The target is a chagasin domain-containing protein of the I42 proteinase inhibitor family, from an unclassified Lentisphaerota bacterium. The sequence used may be just one domain of it.

Target sequence: MHSRLFFFILLFASGMIASAKDFSIRVQQEKDNITPGGDIPVRVLMEYPPEYQPCAWLLTAFQPDVPEEFLKALGLMEKLSRAARPEWRYVNFSTTWFPAAERAAKEKRITLRTTEKWPPGDYRIVLRILFRRKVSPSPGTDKYIGSPVSFTIE

The binder is a nanobody of 120 residues, numbered sequentially along its chain rather than by an antibody scheme.

Starting design: QVQLQESGGGLVQPGGSLRLSCAASGSDFDIILMGWYRQAPGKQREQVATIFNNGAPDYADSVKGRFTISRDNAKNTVYLQMNSLKPEDTAVYYCNALYDITPLGTEDSWGQGTQVTVSS

The site spans strands bearing the target's L58, Y90, N92, T95, W97, R128, R132 and Y144, along with nearby loops such as the one around P139. The binder reaches it with all three CDRs and part of its framework. Every structure and every change in binding described here is a prediction, not a measurement. Each step makes substitutions in the running best, initially the starting design, and is compared with it.

Problem: What do F52W in CDR2 and T102S in CDR3 do together?

Solution: They are predicted to destabilize the complex greatly, and the running best stands. The binder's F52 lies against the target's A56, L58, T95 and W97, while its T102 has no lasting contact. The variant cannot be placed reliably, so its contacts are unknown. A larger ring may crowd position 52, but this step cannot separate the substitutions.

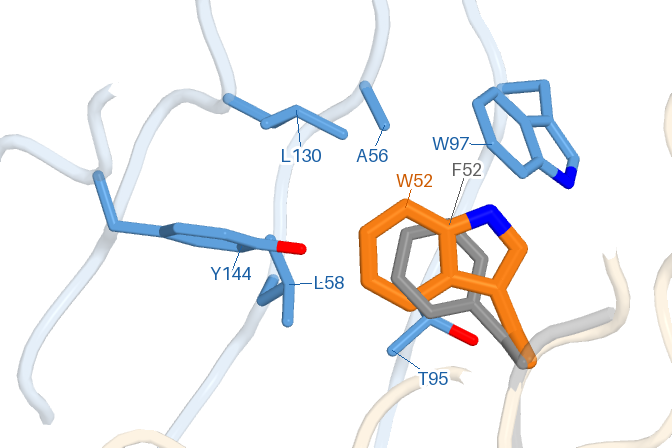
F52W, overlaid on the earlier pose near target A56, L58, T95 and W97, with the old side chain gray, the new one orange and target residues blue. Here and below, any dashes link polar atoms that lie close in one sampled model; the description keeps to bonds found in a majority of the models.

Problem: How does the binder respond to D30L, T50I and L98W?

Solution: Predicted binding is far weaker, and none is kept. Beforehand, D30 in CDR1 hydrogen-bonds to the target's N92, T50 in CDR2 grazes target W97 and R132, and L98 in CDR3 rests on target Y144. No trustworthy pose emerges afterward. Leucine cannot supply the side-chain hydrogen bond and tryptophan needs more room, so either could contribute.

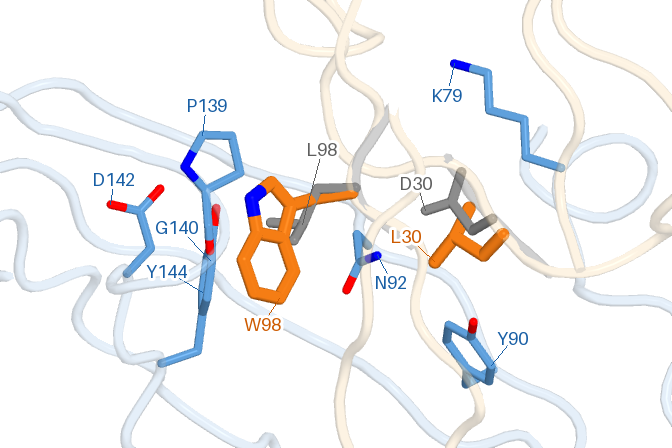
D30L and L98W, overlaid on the earlier pose near target Y90, N92, P139 and Y144.

Problem: What follows from L104Q in CDR3?

Solution: Predicted affinity decreases, so the starting design remains. The binder's L104 leans on the target's F12, and the variant's position is uncertain. Polar glutamine is plausibly a poorer partner for that ring in this pose.

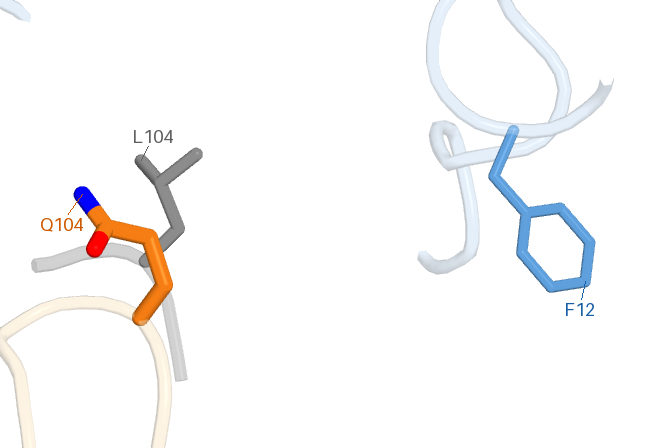
L104Q beside target F12.

Problem: What is the effect of L33N in CDR1?

Solution: It is strongly disfavored by the calculation and is dropped. The binder's L33 sits against the target's W97, and with asparagine there is no dependable model of the complex. The likely cost is the loss of nonpolar cover for the tryptophan.

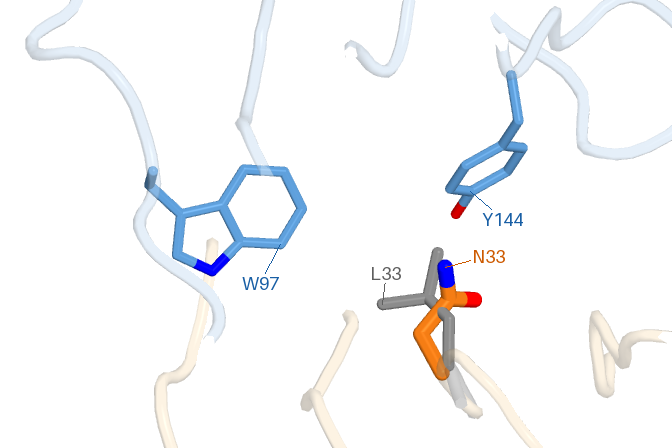
L33N, overlaid on the earlier pose near target W97 and Y144.

Problem: How does F52Y fare in CDR2?

Solution: Predicted binding is much weaker, and phenylalanine stays. Tyrosine adds only a hydroxyl to the ring lodged among the target's A56, L58, T95 and W97, yet the pose becomes unreliable. There may be neither room nor a hydrogen-bond partner for that group.

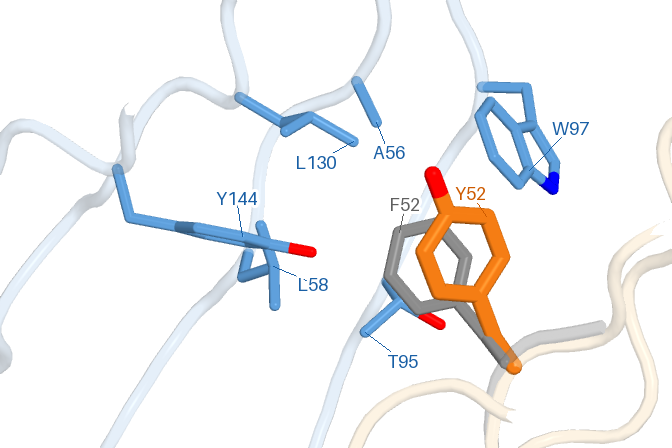
F52Y, overlaid on the earlier pose near target A56, L58, T95 and W97.

Problem: What does F52W do on its own?

Solution: Predicted affinity decreases sharply, leaving the running best as it is. Again no credible pose replaces the one in which the binder's F52 meets target L58 and W97. The loss in the first step therefore does not require T102S, and both enlargements of the ring suggest limited space here.

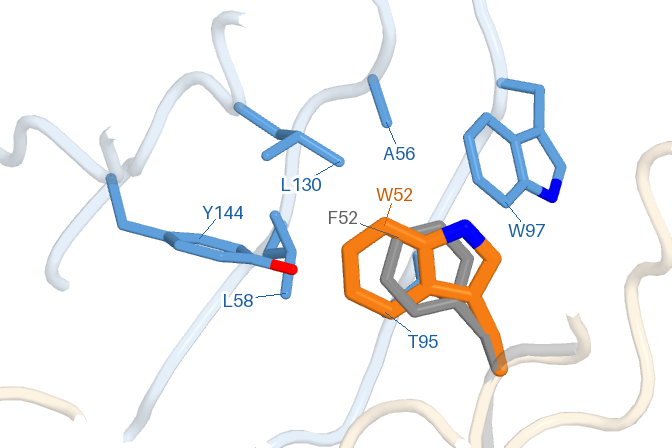
F52W, overlaid on the earlier pose near target L58, W97, L130 and Y144.

Problem: What happens when F52L is combined with L98I?

Solution: The pair is predicted to stabilize the complex greatly, and it becomes the running best. The pose shifts. The binder's L52 lies along target T95, T96 and W97, giving up A56 and L58, and its I98 meets target L130 and R132 in place of Y144. Binder I32 now reaches target L58, while framework Y37 and Q44 settle against target P137 and V135. Hydrogen bonds from binder Q44 to target S136 and from binder N54 to the target's T95 side chain are lost. These aliphatic residues may let the surfaces fit better, though neither substitution can be credited alone.

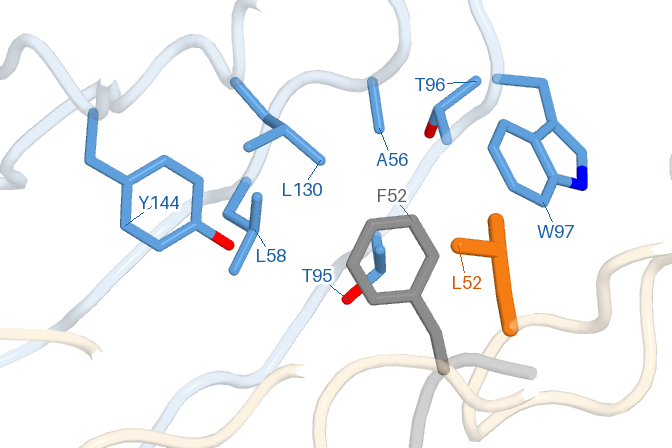
F52L among target A56, L58, T95, T96 and W97.

Problem: What comes of L33D in CDR1 with D108E in CDR3?

Solution: The calculation heavily disfavors them, and both are discarded. Binder position 33 trades its packing on target W97 for a salt bridge to R132, which also puts it near the like charge of target D142. The binder's E108 keeps the contacts D108 makes with target P139 and the G140 backbone, and is no longer close to D142. The pose moves, breaking the hydrogen bonds from binder Y37 to target R132 and from binder R45 to target S136, and separating binder I32 from target L58. The new salt bridge seems a poor exchange for all this.

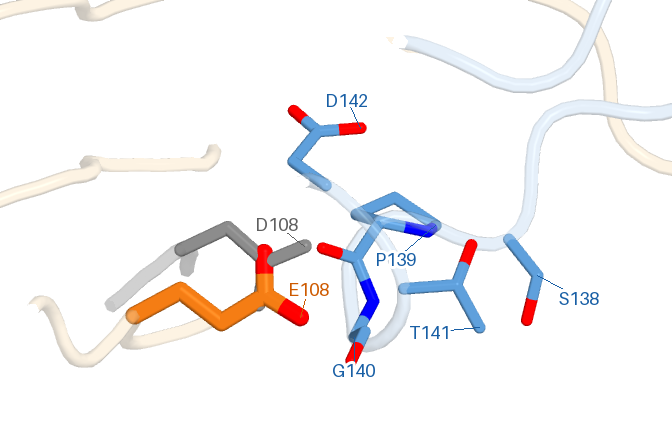
D108E near target P139, G140 and D142.

Problem: How do L33I, L104Q and G105R act as a set?

Solution: Predicted binding is stronger, and all three are carried forward. The binder's I33 maintains the packing on target W97. Its Q104 only brushes target F62, and position 105 has no persistent contact before or after. Nearby, the binder's P103 backbone and T106 gain hydrogen bonds to target R128, although packing is lost between binder I98 and target L130, P103 and target W88, and D108 and target P139.

L104Q alone is disfavored in the starting design, but by this step L104 merely skims target F62 and V126 instead of resting on F12, so replacing it may cost less. Which substitution brings the gain is unresolved.

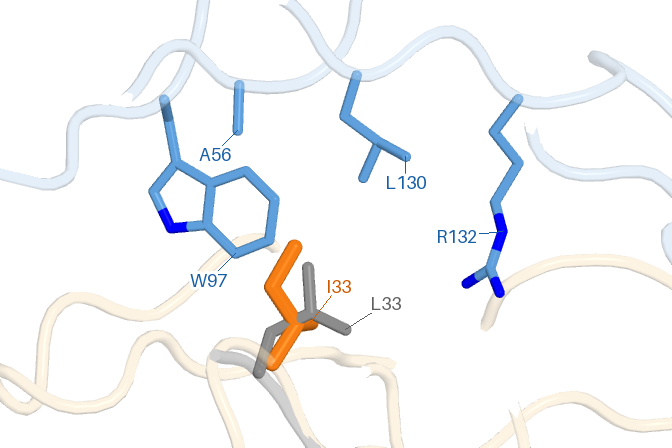
L33I near target W97, L130 and R132.

Problem: What do I98V and R105I, both in CDR3, bring about?

Solution: Predicted affinity is essentially unchanged, so the running best is retained. The binder's V98 touches target Y144 where I98 touches R132, position 105 still has no regular partner, and framework W110 loses contact with target S138. One nonpolar contact may simply replace another at position 98.

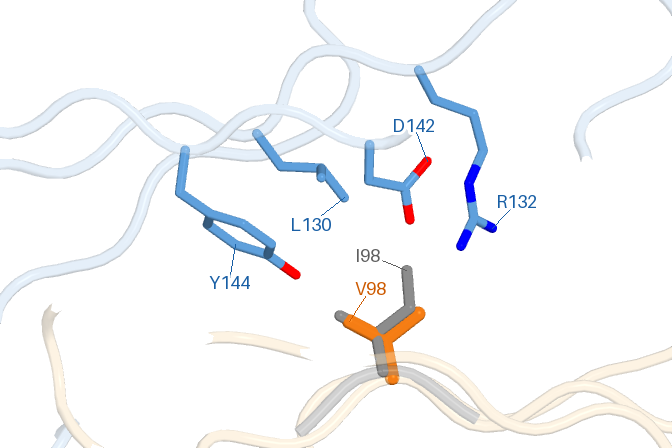
I98V near target L130, R132 and Y144.

Problem: What results from I33N together with A56V in CDR2?

Solution: A large destabilization of the complex is predicted, and neither is adopted. The binder's I33 and A56 both engage target W97, the first by packing and the second through a backbone hydrogen bond. The variant has no convincing pose. Asparagine at 33 could be enough to explain this, given L33N, so the effect of valine is unknown.

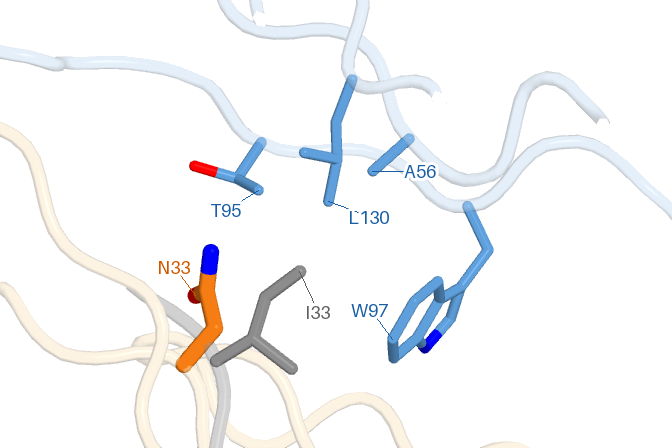
I33N, overlaid on the earlier pose near target T95, W97 and L130.

Problem: How does the design fare with I33L, L52N and N53S?

Solution: Predicted binding is far weaker, and the running best holds. The binder's L33 still covers target W97, and its S53 is as marginal to target T95 as N53. Its N52 touches T95 and hydrogen-bonds to that residue's backbone, but leaves target T96 and W97, while binder N54 loses its own bond to the T95 backbone. Giving up nonpolar packing merely to relocate a hydrogen bond is a plausible cause, though it is not isolated.

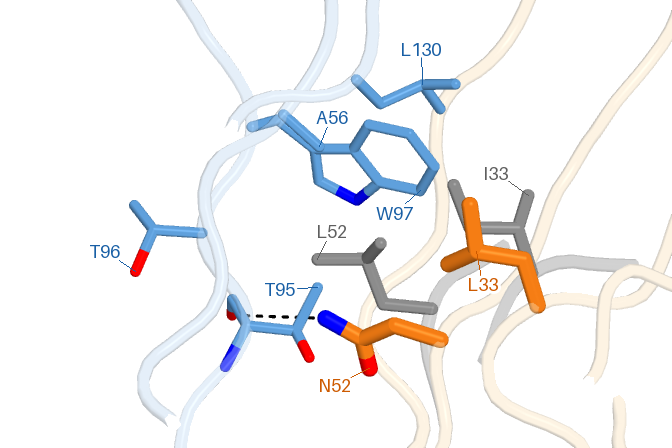
L52N and I33L near target T95, T96 and W97.

Problem: What is the outcome of I51F in CDR2 with I101V and P103I in CDR3?

Solution: The set is strongly disfavored by the calculation and is set aside. Binder position 51 hardly reaches target W97 either way, and 101 makes no consistent contact. The binder's I103 keeps proline's packing on target F62 and Y90, adds M16 and R128, and moves its backbone hydrogen bond from R128 to Y90. These contacts do not explain the loss; strain within the binder is one possibility.

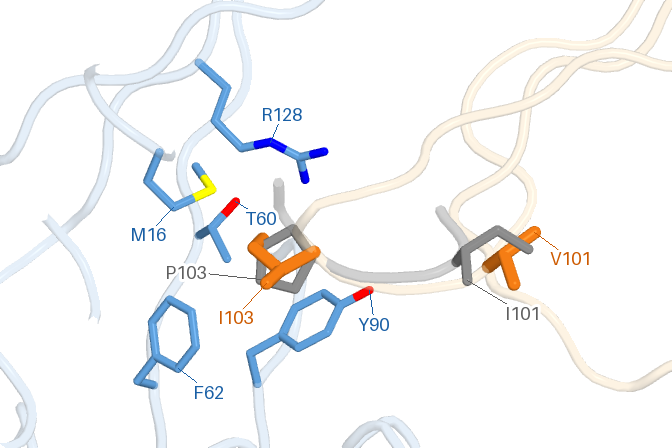
P103I and I101V near target M16, F62, Y90 and R128.

Problem: What does P57Q do in CDR2?

Solution: It is predicted to destabilize the complex, so proline stays. Both residues only graze the target's W97, and the contacts offer no explanation. Proline's rigidity may help position the binder's neighboring A56 and D58.

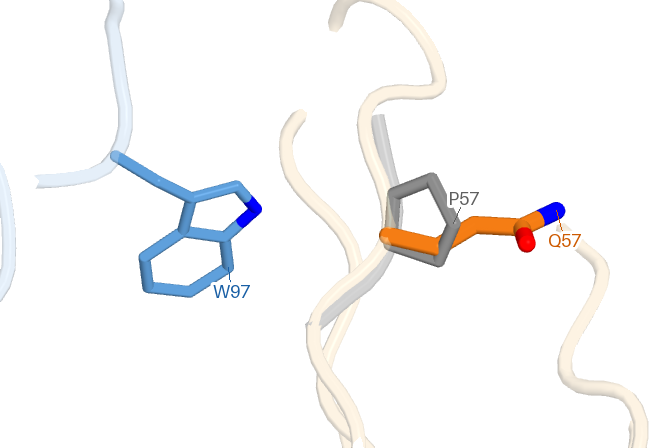
P57Q beside target W97.

Problem: What is the effect of P103D in CDR3?

Solution: Predicted affinity increases, and this variant becomes the running best. The binder's D103 preserves the packing on target F62 and Y90 and the backbone hydrogen bond to R128. It adds contact with target A83, a side-chain hydrogen bond to the A84 backbone and a backbone hydrogen bond to Y90. Binder T102 also comes to rest on target A83 and A84, while binder D100 stops packing against Y90. Unlike proline, aspartate has a backbone NH to donate. Since I103 also bonds to Y90, the distinctive benefit may be the carboxylate's hold on the A84 loop.

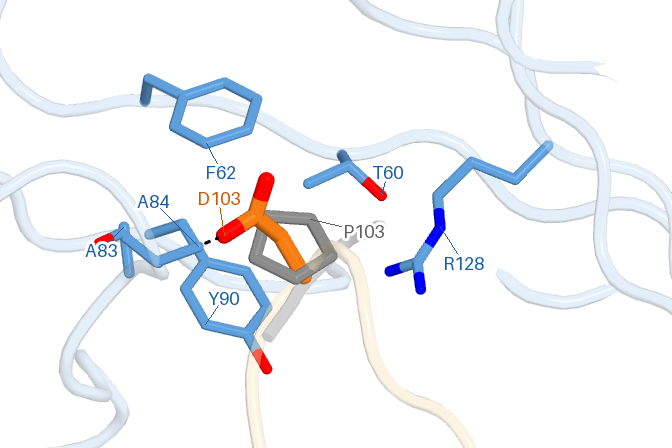
P103D among target F62, A83, A84, Y90 and R128.

The overall best design carries L33I, F52L, L98I, P103D, L104Q and G105R. Its interface is modelled with confidence, and its predicted binding is far stronger than that of the starting design.

Final design: QVQLQESGGGLVQPGGSLRLSCAASGSDFDIIIMGWYRQAPGKQREQVATILNNGAPDYADSVKGRFTISRDNAKNTVYLQMNSLKPEDTAVYYCNAIYDITDQRTEDSWGQGTQVTVSS

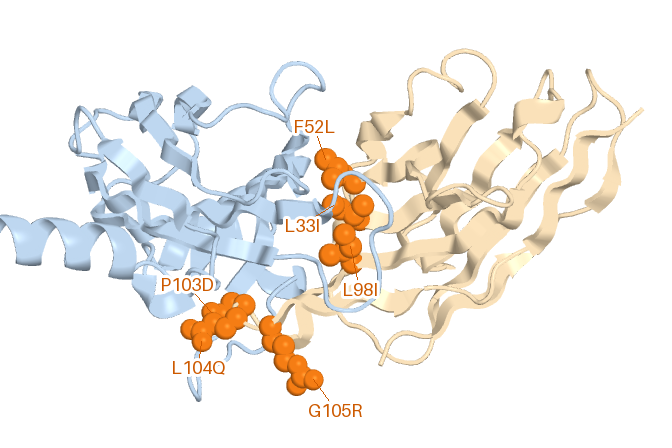
The whole final complex, with the target pale blue, the binder pale orange and side chains that differ from the start as orange spheres.

Against this target, the predictions favor nonpolar packing around W97, supplied by aliphatic side chains at binder positions 33 and 52. A compact branched residue suits position 98, with isoleucine or valine near target R132 and Y144. Binder D58 also lies on W97 and pairs with target R103, and proline is preferred to glutamine beside it at 57.

Around target Y90, N92, R128 and the A84 loop, the favored design offers hydrogen bonds and acidic groups from binder D30, D100, D103 and T106. Binder Y37, N96 and D108 engage target R132, while framework Q44, R45 and W110 hold the loop from target V135 to P139. Most of these are retained contacts that are never tested singly.

The predictions argue against tyrosine or tryptophan at binder position 52 and asparagine at 33. With less certainty, because other substitutions accompany them, they also argue against aspartate at 33 and asparagine at 52, where a new polar contact comes at the expense of packing on the target's W97.